The binder, an antibody Fv, covers a largely helical surface of a bacterial addiction module antitoxin. An acidic helix forms its centre, flanked by a polar loop, part of a strand and a helix near the N-terminus. Nothing here is measured: every structure and outcome is a computed prediction.

Target: MSYNIHLTQSFKQSVKRLGKRYRHVKDDVSKVIESLAHTPTAGALIPGSAGVRKLRVNNSDMAKGKSSGYRLLYLMSDSPDSKLYLLLLYAKSDQTDVTKRDLDELIEALKTETAVTDTQGDAPSEGSPTITKTPE

Starting design: VH: DVQLKQSGPGLVQPSQSLSITCTVSGFSLTDYSVHWVRQSPGKGLEWLGVIRRSGNTYYNAAFISRLTISKDNSKSQVFFKMNSLQANDTGIYYCGRSQFSTGMDYWGQGTSVTVSS VL: DIQMTQTTSSLSASLGDRVTISCRASQDVSNNMNWYQQKPDGTVKLLIYYTTILHSGVPSRFSGSGSGTDYSLTISNLEQEDIATYFCQQVGDYSDTFGGGTKLEIK

This is the structural model for those sequences.
Amino acid sequence: MSYNIHLTQSFKQSVKRLGKRYRHVKDDVSKVIESLAHTPTAGALIPGSAGVRKLRVNNSDMAKGKSSGYRLLYLMSDSPDSKLYLLLLYAKSDQTDVTKRDLDELIEALKTETAVTDTQGDAPSEGSPTITKTPE
Amino acid sequence: DVQLKQSGPGLVQPSQSLSITCTVSGFSLTDYSVHWVRQSPGKGLEWLGVIRRSGNTYYNAAFISRLTISKDNSKSQVFFKMNSLQANDTGIYYCGRSQFSTGMDYWGQGTSVTVSS
Amino acid sequence: DIQMTQTTSSLSASLGDRVTISCRASQDVSNNMNWYQQKPDGTVKLLIYYTTILHSGVPSRFSGSGSGTDYSLTISNLEQEDIATYFCQQVGDYSDTFGGGTKLEIK
Repeated sequence: MSYNIHLTQSFKQSVKRLGKRYRHVKDDVSKVIESLAHTPTAGALIPGSAGVRKLRVNNSDMAKGKSSGYRLLYLMSDSPDSKLYLLLLYAKSDQTDVTKRDLDELIEALKTETAVTDTQGDAPSEGSPTITKTPE
Repeated sequence: DVQLKQSGPGLVQPSQSLSITCTVSGFSLTDYSVHWVRQSPGKGLEWLGVIRRSGNTYYNAAFISRLTISKDNSKSQVFFKMNSLQANDTGIYYCGRSQFSTGMDYWGQGTSVTVSS
Repeated sequence: DIQMTQTTSSLSASLGDRVTISCRASQDVSNNMNWYQQKPDGTVKLLIYYTTILHSGVPSRFSGSGSGTDYSLTISNLEQEDIATYFCQQVGDYSDTFGGGTKLEIK
């Protein structure tokens, strides 16, 4: 079964930002997106992230090795529509990992984005996770 | 051009409330978080809190009982309100935009606040 | 509560010098470290985030390094416009703290 790909605003912004430095970032990502839709578990689960996965993406603008690729963060949703939400793309050379705070912000943005889509004003629906974080 | 412009009073009586409006331009509050920090001679820079693009707020634990941050996305305005000011709240208060943990890349001009004792 | 210490509060150097400003965290901050420049007129600019990544438009003479609890900002080939106070910032899950600042002056 093929999953439906959803490009989040955070993902689109990250690709646009990387595109200022890497001319072929859109081509590199596109090769992976088609494959990922058929193999949604290809990325490794990030511990403590509520299901966010991390997948290596080749950076064709880099001269060298596996330590110079991109990392794609995404989230699987099996119900009701079998969706893959692409959350963020970052260059490994820019950062080794993402912080818990970054992951929480990505999930917050996703909930807001999907709540607007799900609540088109025609019918009540419970389409978004409702997690609110207030500093302790 | 990205700008954050701050308004609000410079002199506040003890026990009164401080209100500052940060009006942003060149970006959308649905795409960026806005942080608040203050700078004082005795304590340097202190992070006070954040309102994220989602509208969720997070506060420094020392201020959570008296600080409220809110926004109006359509007006491009972020509102800062802190109650029960005392003399040690004297300082310069800044708003700044951020995305994720990448820091505050643009800052407002600062609002100088004096709490007379 | 994580404390950030910049033990050097004031530093004097000559134009063209290489200057290093240190910042120490009270515990491991896992490279979640940013650096800011505050000019004498009060304007603040982000220089570096995630310990080593130069913010857009920042001159390449600025660099950041460190890990664990020990971090530094280096300015190579010091210029007149680099007169400022420099602050480190750790970014925790829900707790941010700044160093006390290092004022840089040109002799």

Binder residues are marked HC (heavy chain) or LC (light chain) and numbered sequentially along each chain; unmarked residues are the target's. At the start, HC Phe100 lies against Leu88, Asp102, Glu105 and Leu106, CDR-H2 gathers around Glu108, and LC Asp96 pairs with Arg101.

The first design changes LC Asp93 to Leu in CDR-L3, and its predicted binding is judged far better than the start's. The aspartate only grazes Lys100 and Arg101, whereas leucine rests against Lys100 and Asp104. It probably helps by covering their aliphatic parts and removing a negative charge near Asp104. Elsewhere, HC Arg52 gains a salt bridge to Asp104 and HC Ser33 loses its hydrogen bond to Glu105. The mutation is carried forward.

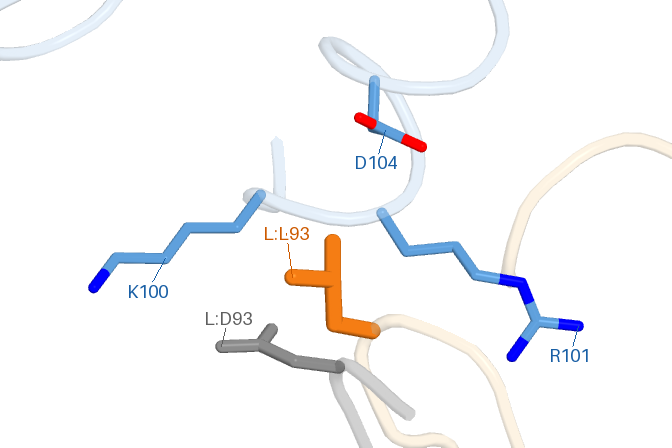
LC Asp93 to Leu, with the old side chain gray, the new one orange, and target Lys100, Arg101 and Asp104 blue. Each close-up shows one of several predicted models, with close polar atoms joined by dashes; the text goes by what most predictions agree on, which may be fewer bonds.

With HC Asp31 to Tyr in CDR-H1, the modelled complex is likely about as tight as with the best design so far. Tyrosine keeps the contact with Gln13 and adds a hydrogen bond to Gln9, which may merely replace bonds to water. The aspartate stays.

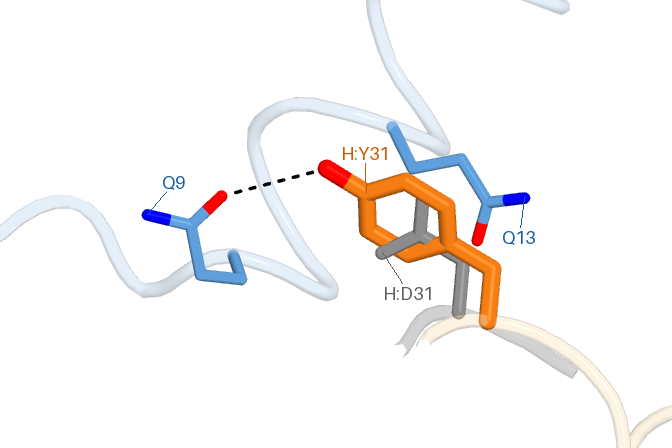
HC Asp31 to Tyr, with target Gln9 and Gln13.

In predicted binding, HC Ser54 to Arg in CDR-H2 makes the binder far inferior to the best design so far. Serine sits against Glu108 and hydrogen bonds to it. Arginine forms no salt bridge there and lies on Ala109 and Thr112 instead, while HC Arg53 loses touch with Ala109. The site seems to suit a small polar group, and serine is retained.

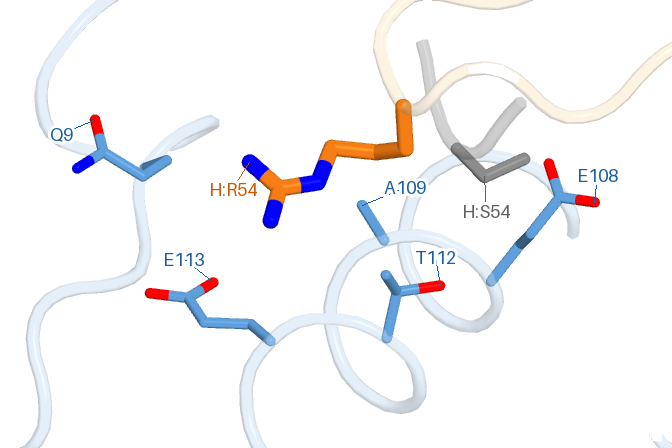
HC Ser54 to Arg, with target Glu108, Ala109 and Thr112.

The HC Asp31 to Lys variant is judged equivalent to the best design so far in computed binding. The pose shifts, but lysine leans on Gln13 as aspartate does. Charge appears to matter little beside this neutral residue, and the mutation is dropped.

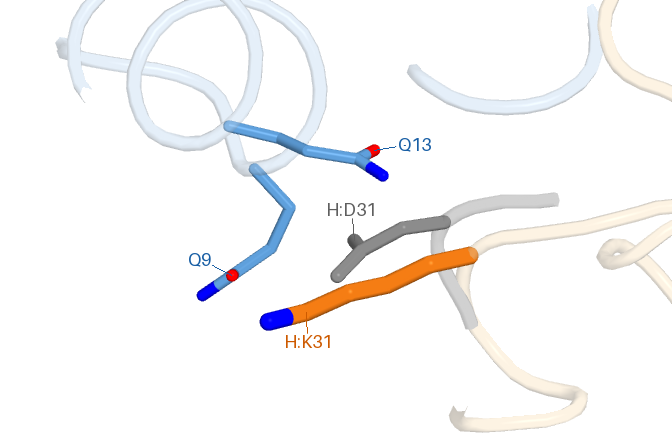
HC Asp31 to Lys, with target Gln9 and Gln13.

The complex bearing HC Tyr59 to Leu in CDR-H2 is predicted to be about as tight as that of the best design so far. Tyrosine rests on Thr132 in the target's C-terminal tail, while leucine only brushes Thr132 and Lys133. This contact seems to contribute little. Tyrosine stays.

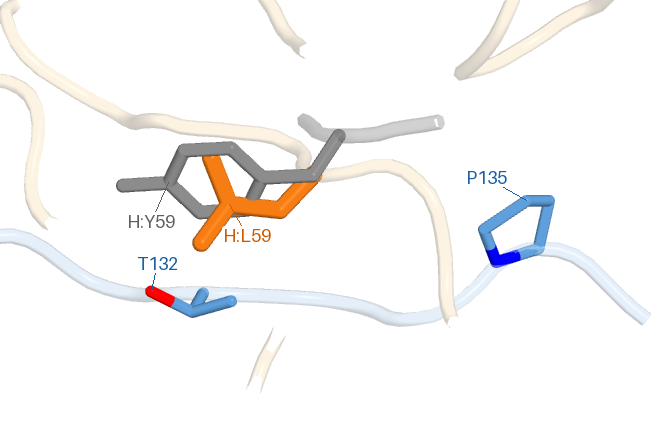
HC Tyr59 to Leu, with target Thr132 and Pro135.

Together, HC Tyr58 to Arg in CDR-H2 and HC Ser101 to Thr in CDR-H3 are expected to make the binder far inferior to the best design so far. Beforehand, HC Tyr58 hydrogen bonds to Glu108 and touches Lys133, and HC Ser101 lies against Arg101 and bonds to Asp102 through side chain and backbone. The variant cannot be placed reliably on the target, so its contacts are unknown. Threonine's extra methyl might crowd a close fit, but neither mutation can be blamed alone. Both are discarded.

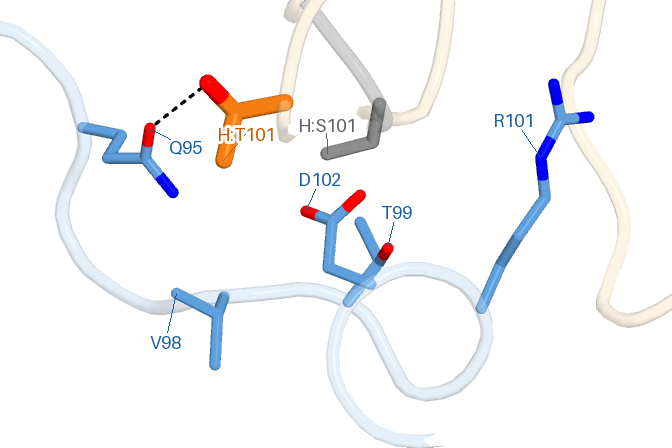
HC Ser101 to Thr, with target Thr99, Arg101 and Asp102.

The HC Phe100 to Leu variant, in CDR-H3, is predicted to bind better than the best design so far. Leucine meets the same Leu88, Asp102, Glu105 and Leu106, and LC Tyr94 now settles against Asp104. The contacts hardly explain the gain, though a smaller, branched side chain may fit this partly hydrophobic patch more comfortably than a flat ring. Leucine is kept.

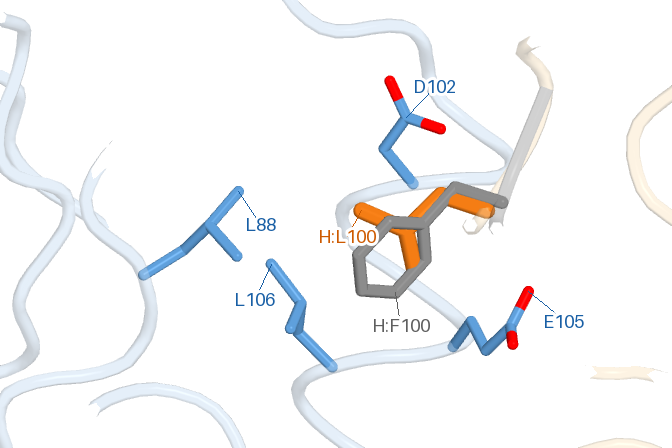
HC Phe100 to Leu, with target Leu88, Asp102, Glu105 and Leu106.

With HC Gln99 to Leu and HC Thr102 to Arg, both in CDR-H3, the modelled complex is likely tighter than with the best design so far. Leucine lies against Arg17, as glutamine does. Arginine hydrogen bonds to Gln95, which threonine scarcely reaches, and LC Val91 comes to rest on Arg101. Either the longer reach or a more hydrophobic partner for the stem of Arg17 could be responsible. Both mutations are carried forward.

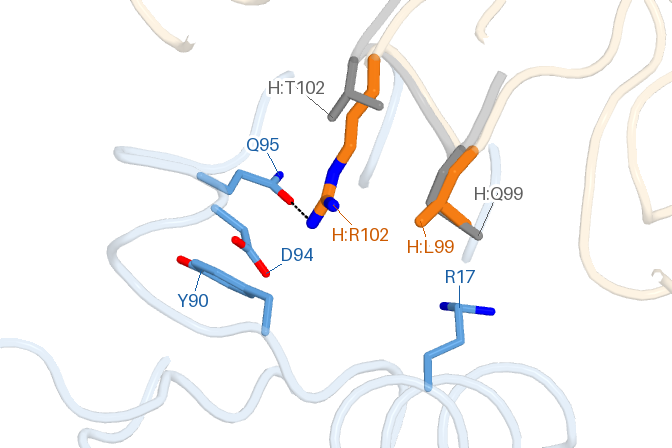
HC Gln99 to Leu and HC Thr102 to Arg, with target Arg17, Tyr90, Asp94 and Gln95.

In predicted binding, HC Ser33 to Asn in CDR-H1 with LC Tyr49 to Leu in the framework makes the binder inferior to the best design so far. Asparagine turns a faint contact with Glu105 into a hydrogen bond. Leucine, however, has no stable partner, whereas tyrosine covers Asp94 and bonds to its backbone. HC Arg102 picks up that backbone, but heavy-chain packing against Asp102, Glu108 and Ala109 thins. The cost could come from either mutation, and neither is kept.

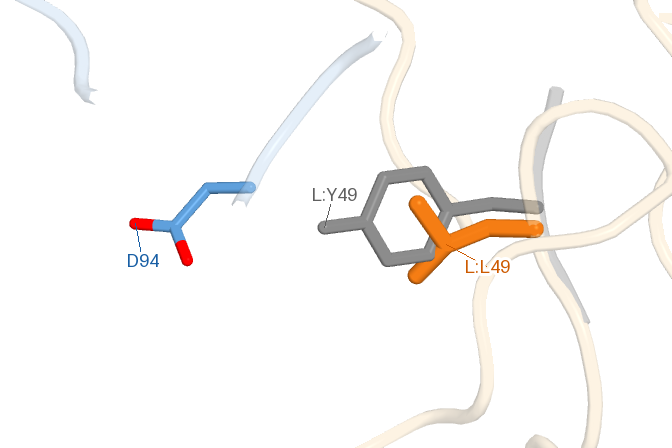
LC Tyr49 to Leu, with target Asp94.

The LC Gly92 to Ser variant, in CDR-L3, is judged equivalent to the best design so far in modelled binding. Both residues bond to Arg101 through their backbone, which probably explains the tolerance. A new backbone bond from LC Ser95 to Arg101 brings no clear benefit, and glycine stays.

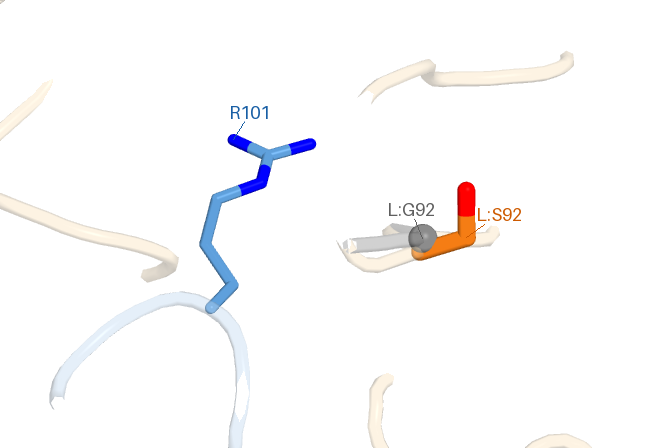
LC Gly92 to Ser, with target Arg101.

The complex bearing HC Tyr58 to His is expected to hold about as well as that of the best design so far. Tyrosine touches and hydrogen bonds to Glu108; histidine does the same with Glu136 at the end of the tail. One glutamate may compensate for the other. Tyrosine is retained.

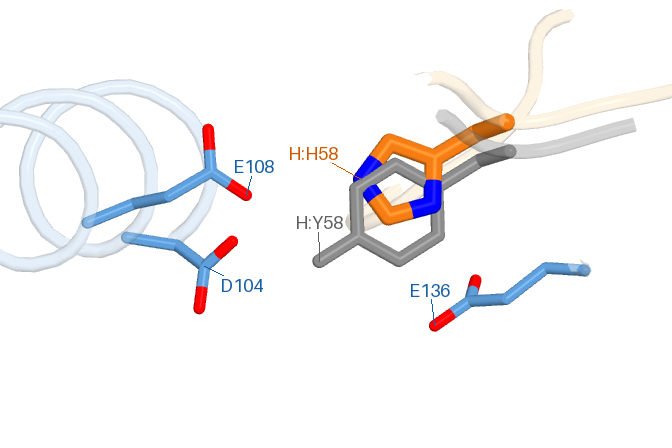
HC Tyr58 to His, with target Asp104, Glu108 and Glu136.

In computed binding, LC Asn32 to Asp in CDR-L1 with LC Tyr50 to Gln in CDR-L2 leaves the binder on par with the best design so far. Aspartate keeps asparagine's contact with Thr99. Glutamine trades the ring's packing against Asp97 and Thr99 for hydrogen bonds to the backbone of Thr96 and Asp97. This target loop appears to accept either arrangement, and the pair is set aside.

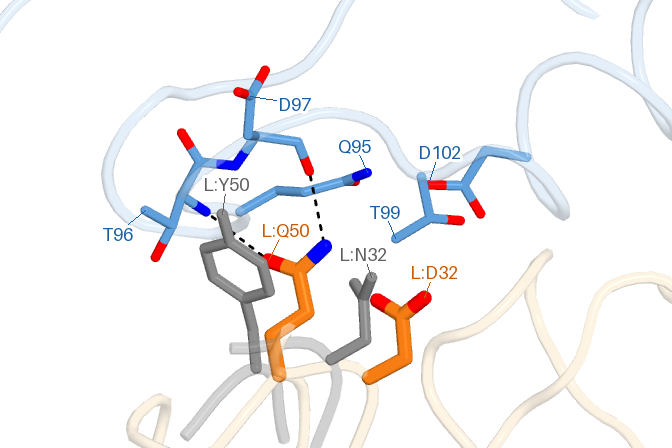
LC Asn32 to Asp and LC Tyr50 to Gln, with target Thr96, Asp97 and Thr99.

The HC Asp31 to Glu variant is predicted to bind about as well as the best design so far. The longer acid still touches Gln13 and also reaches Arg17 to form a salt bridge. The cost of shedding water and fixing flexible side chains may offset that attraction. Aspartate stays.

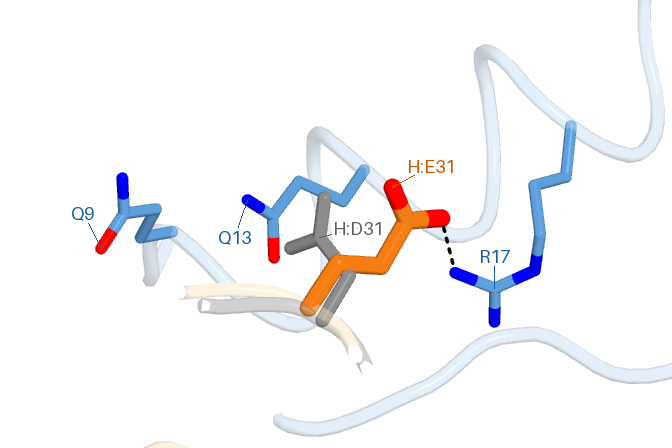
HC Asp31 to Glu, with target Gln9, Gln13 and Arg17.

With HC Arg53 to Lys in CDR-H2, the modelled complex is likely no tighter or looser than with the best design so far. Lysine reproduces the hydrogen bond to Ser10 and the contact with Ala109, suggesting that either long, basic side chain serves. Arginine is retained.

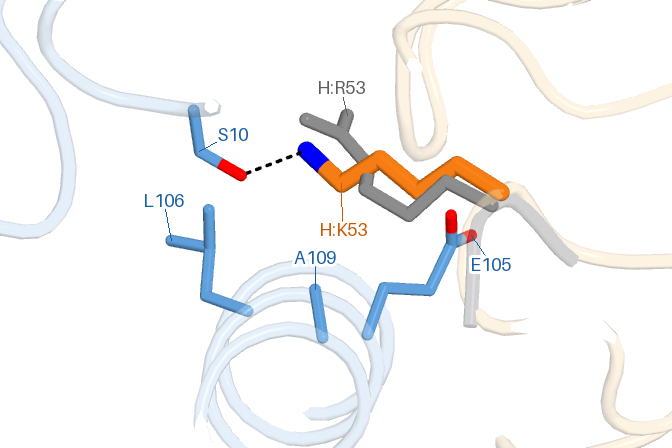
HC Arg53 to Lys, with target Ser10, Glu105, Leu106 and Ala109.

The best design overall combines LC Asp93 to Leu, HC Gln99 to Leu, HC Phe100 to Leu and HC Thr102 to Arg. It is predicted to bind far better than the start, with a confidently modelled interface.

Final design: VH: DVQLKQSGPGLVQPSQSLSITCTVSGFSLTDYSVHWVRQSPGKGLEWLGVIRRSGNTYYNAAFISRLTISKDNSKSQVFFKMNSLQANDTGIYYCGRSLLSRGMDYWGQGTSVTVSS VL: DIQMTQTTSSLSASLGDRVTISCRASQDVSNNMNWYQQKPDGTVKLLIYYTTILHSGVPSRFSGSGSGTDYSLTISNLEQEDIATYFCQQVGLYSDTFGGGTKLEIK

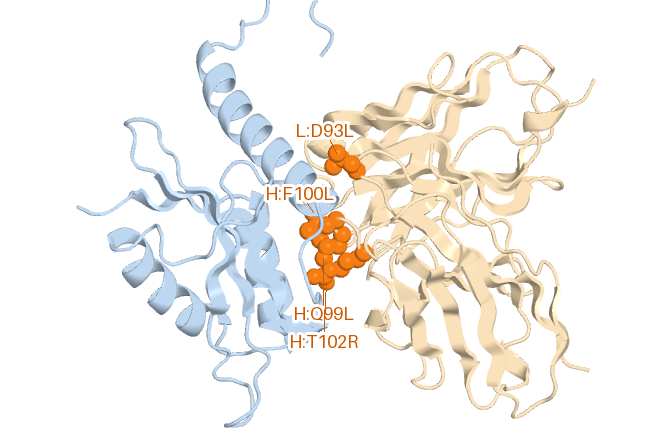
The final complex, with the target pale blue, the binder pale orange and the mutated side chains as orange spheres.

Against this target, the predictions favor aliphatic side chains along the central helix: leucine in place of an acid at LC 93, beside Lys100 and Asp104, and leucine over phenylalanine at HC 100, against Leu88 and Leu106. They also favor leucine at HC 99 together with an arginine at HC 102 that reaches Gln95. Polar contacts surround these, with HC Ser54 holding Glu108, HC Ser101 holding Asp102, and salt bridges from HC Arg52 and LC Asp96, neither of which is varied here.

Extra polar contacts from HC 31 bring no predicted gain, and HC 53, HC 59 and LC 92 tolerate the substitutions tried. The predictions argue against a bulky arginine at HC 54, despite the acid nearby. They also disfavor two pairs whose members are not tried singly: arginine at HC 58 with threonine at HC 101, and asparagine at HC 33 with leucine at LC 49.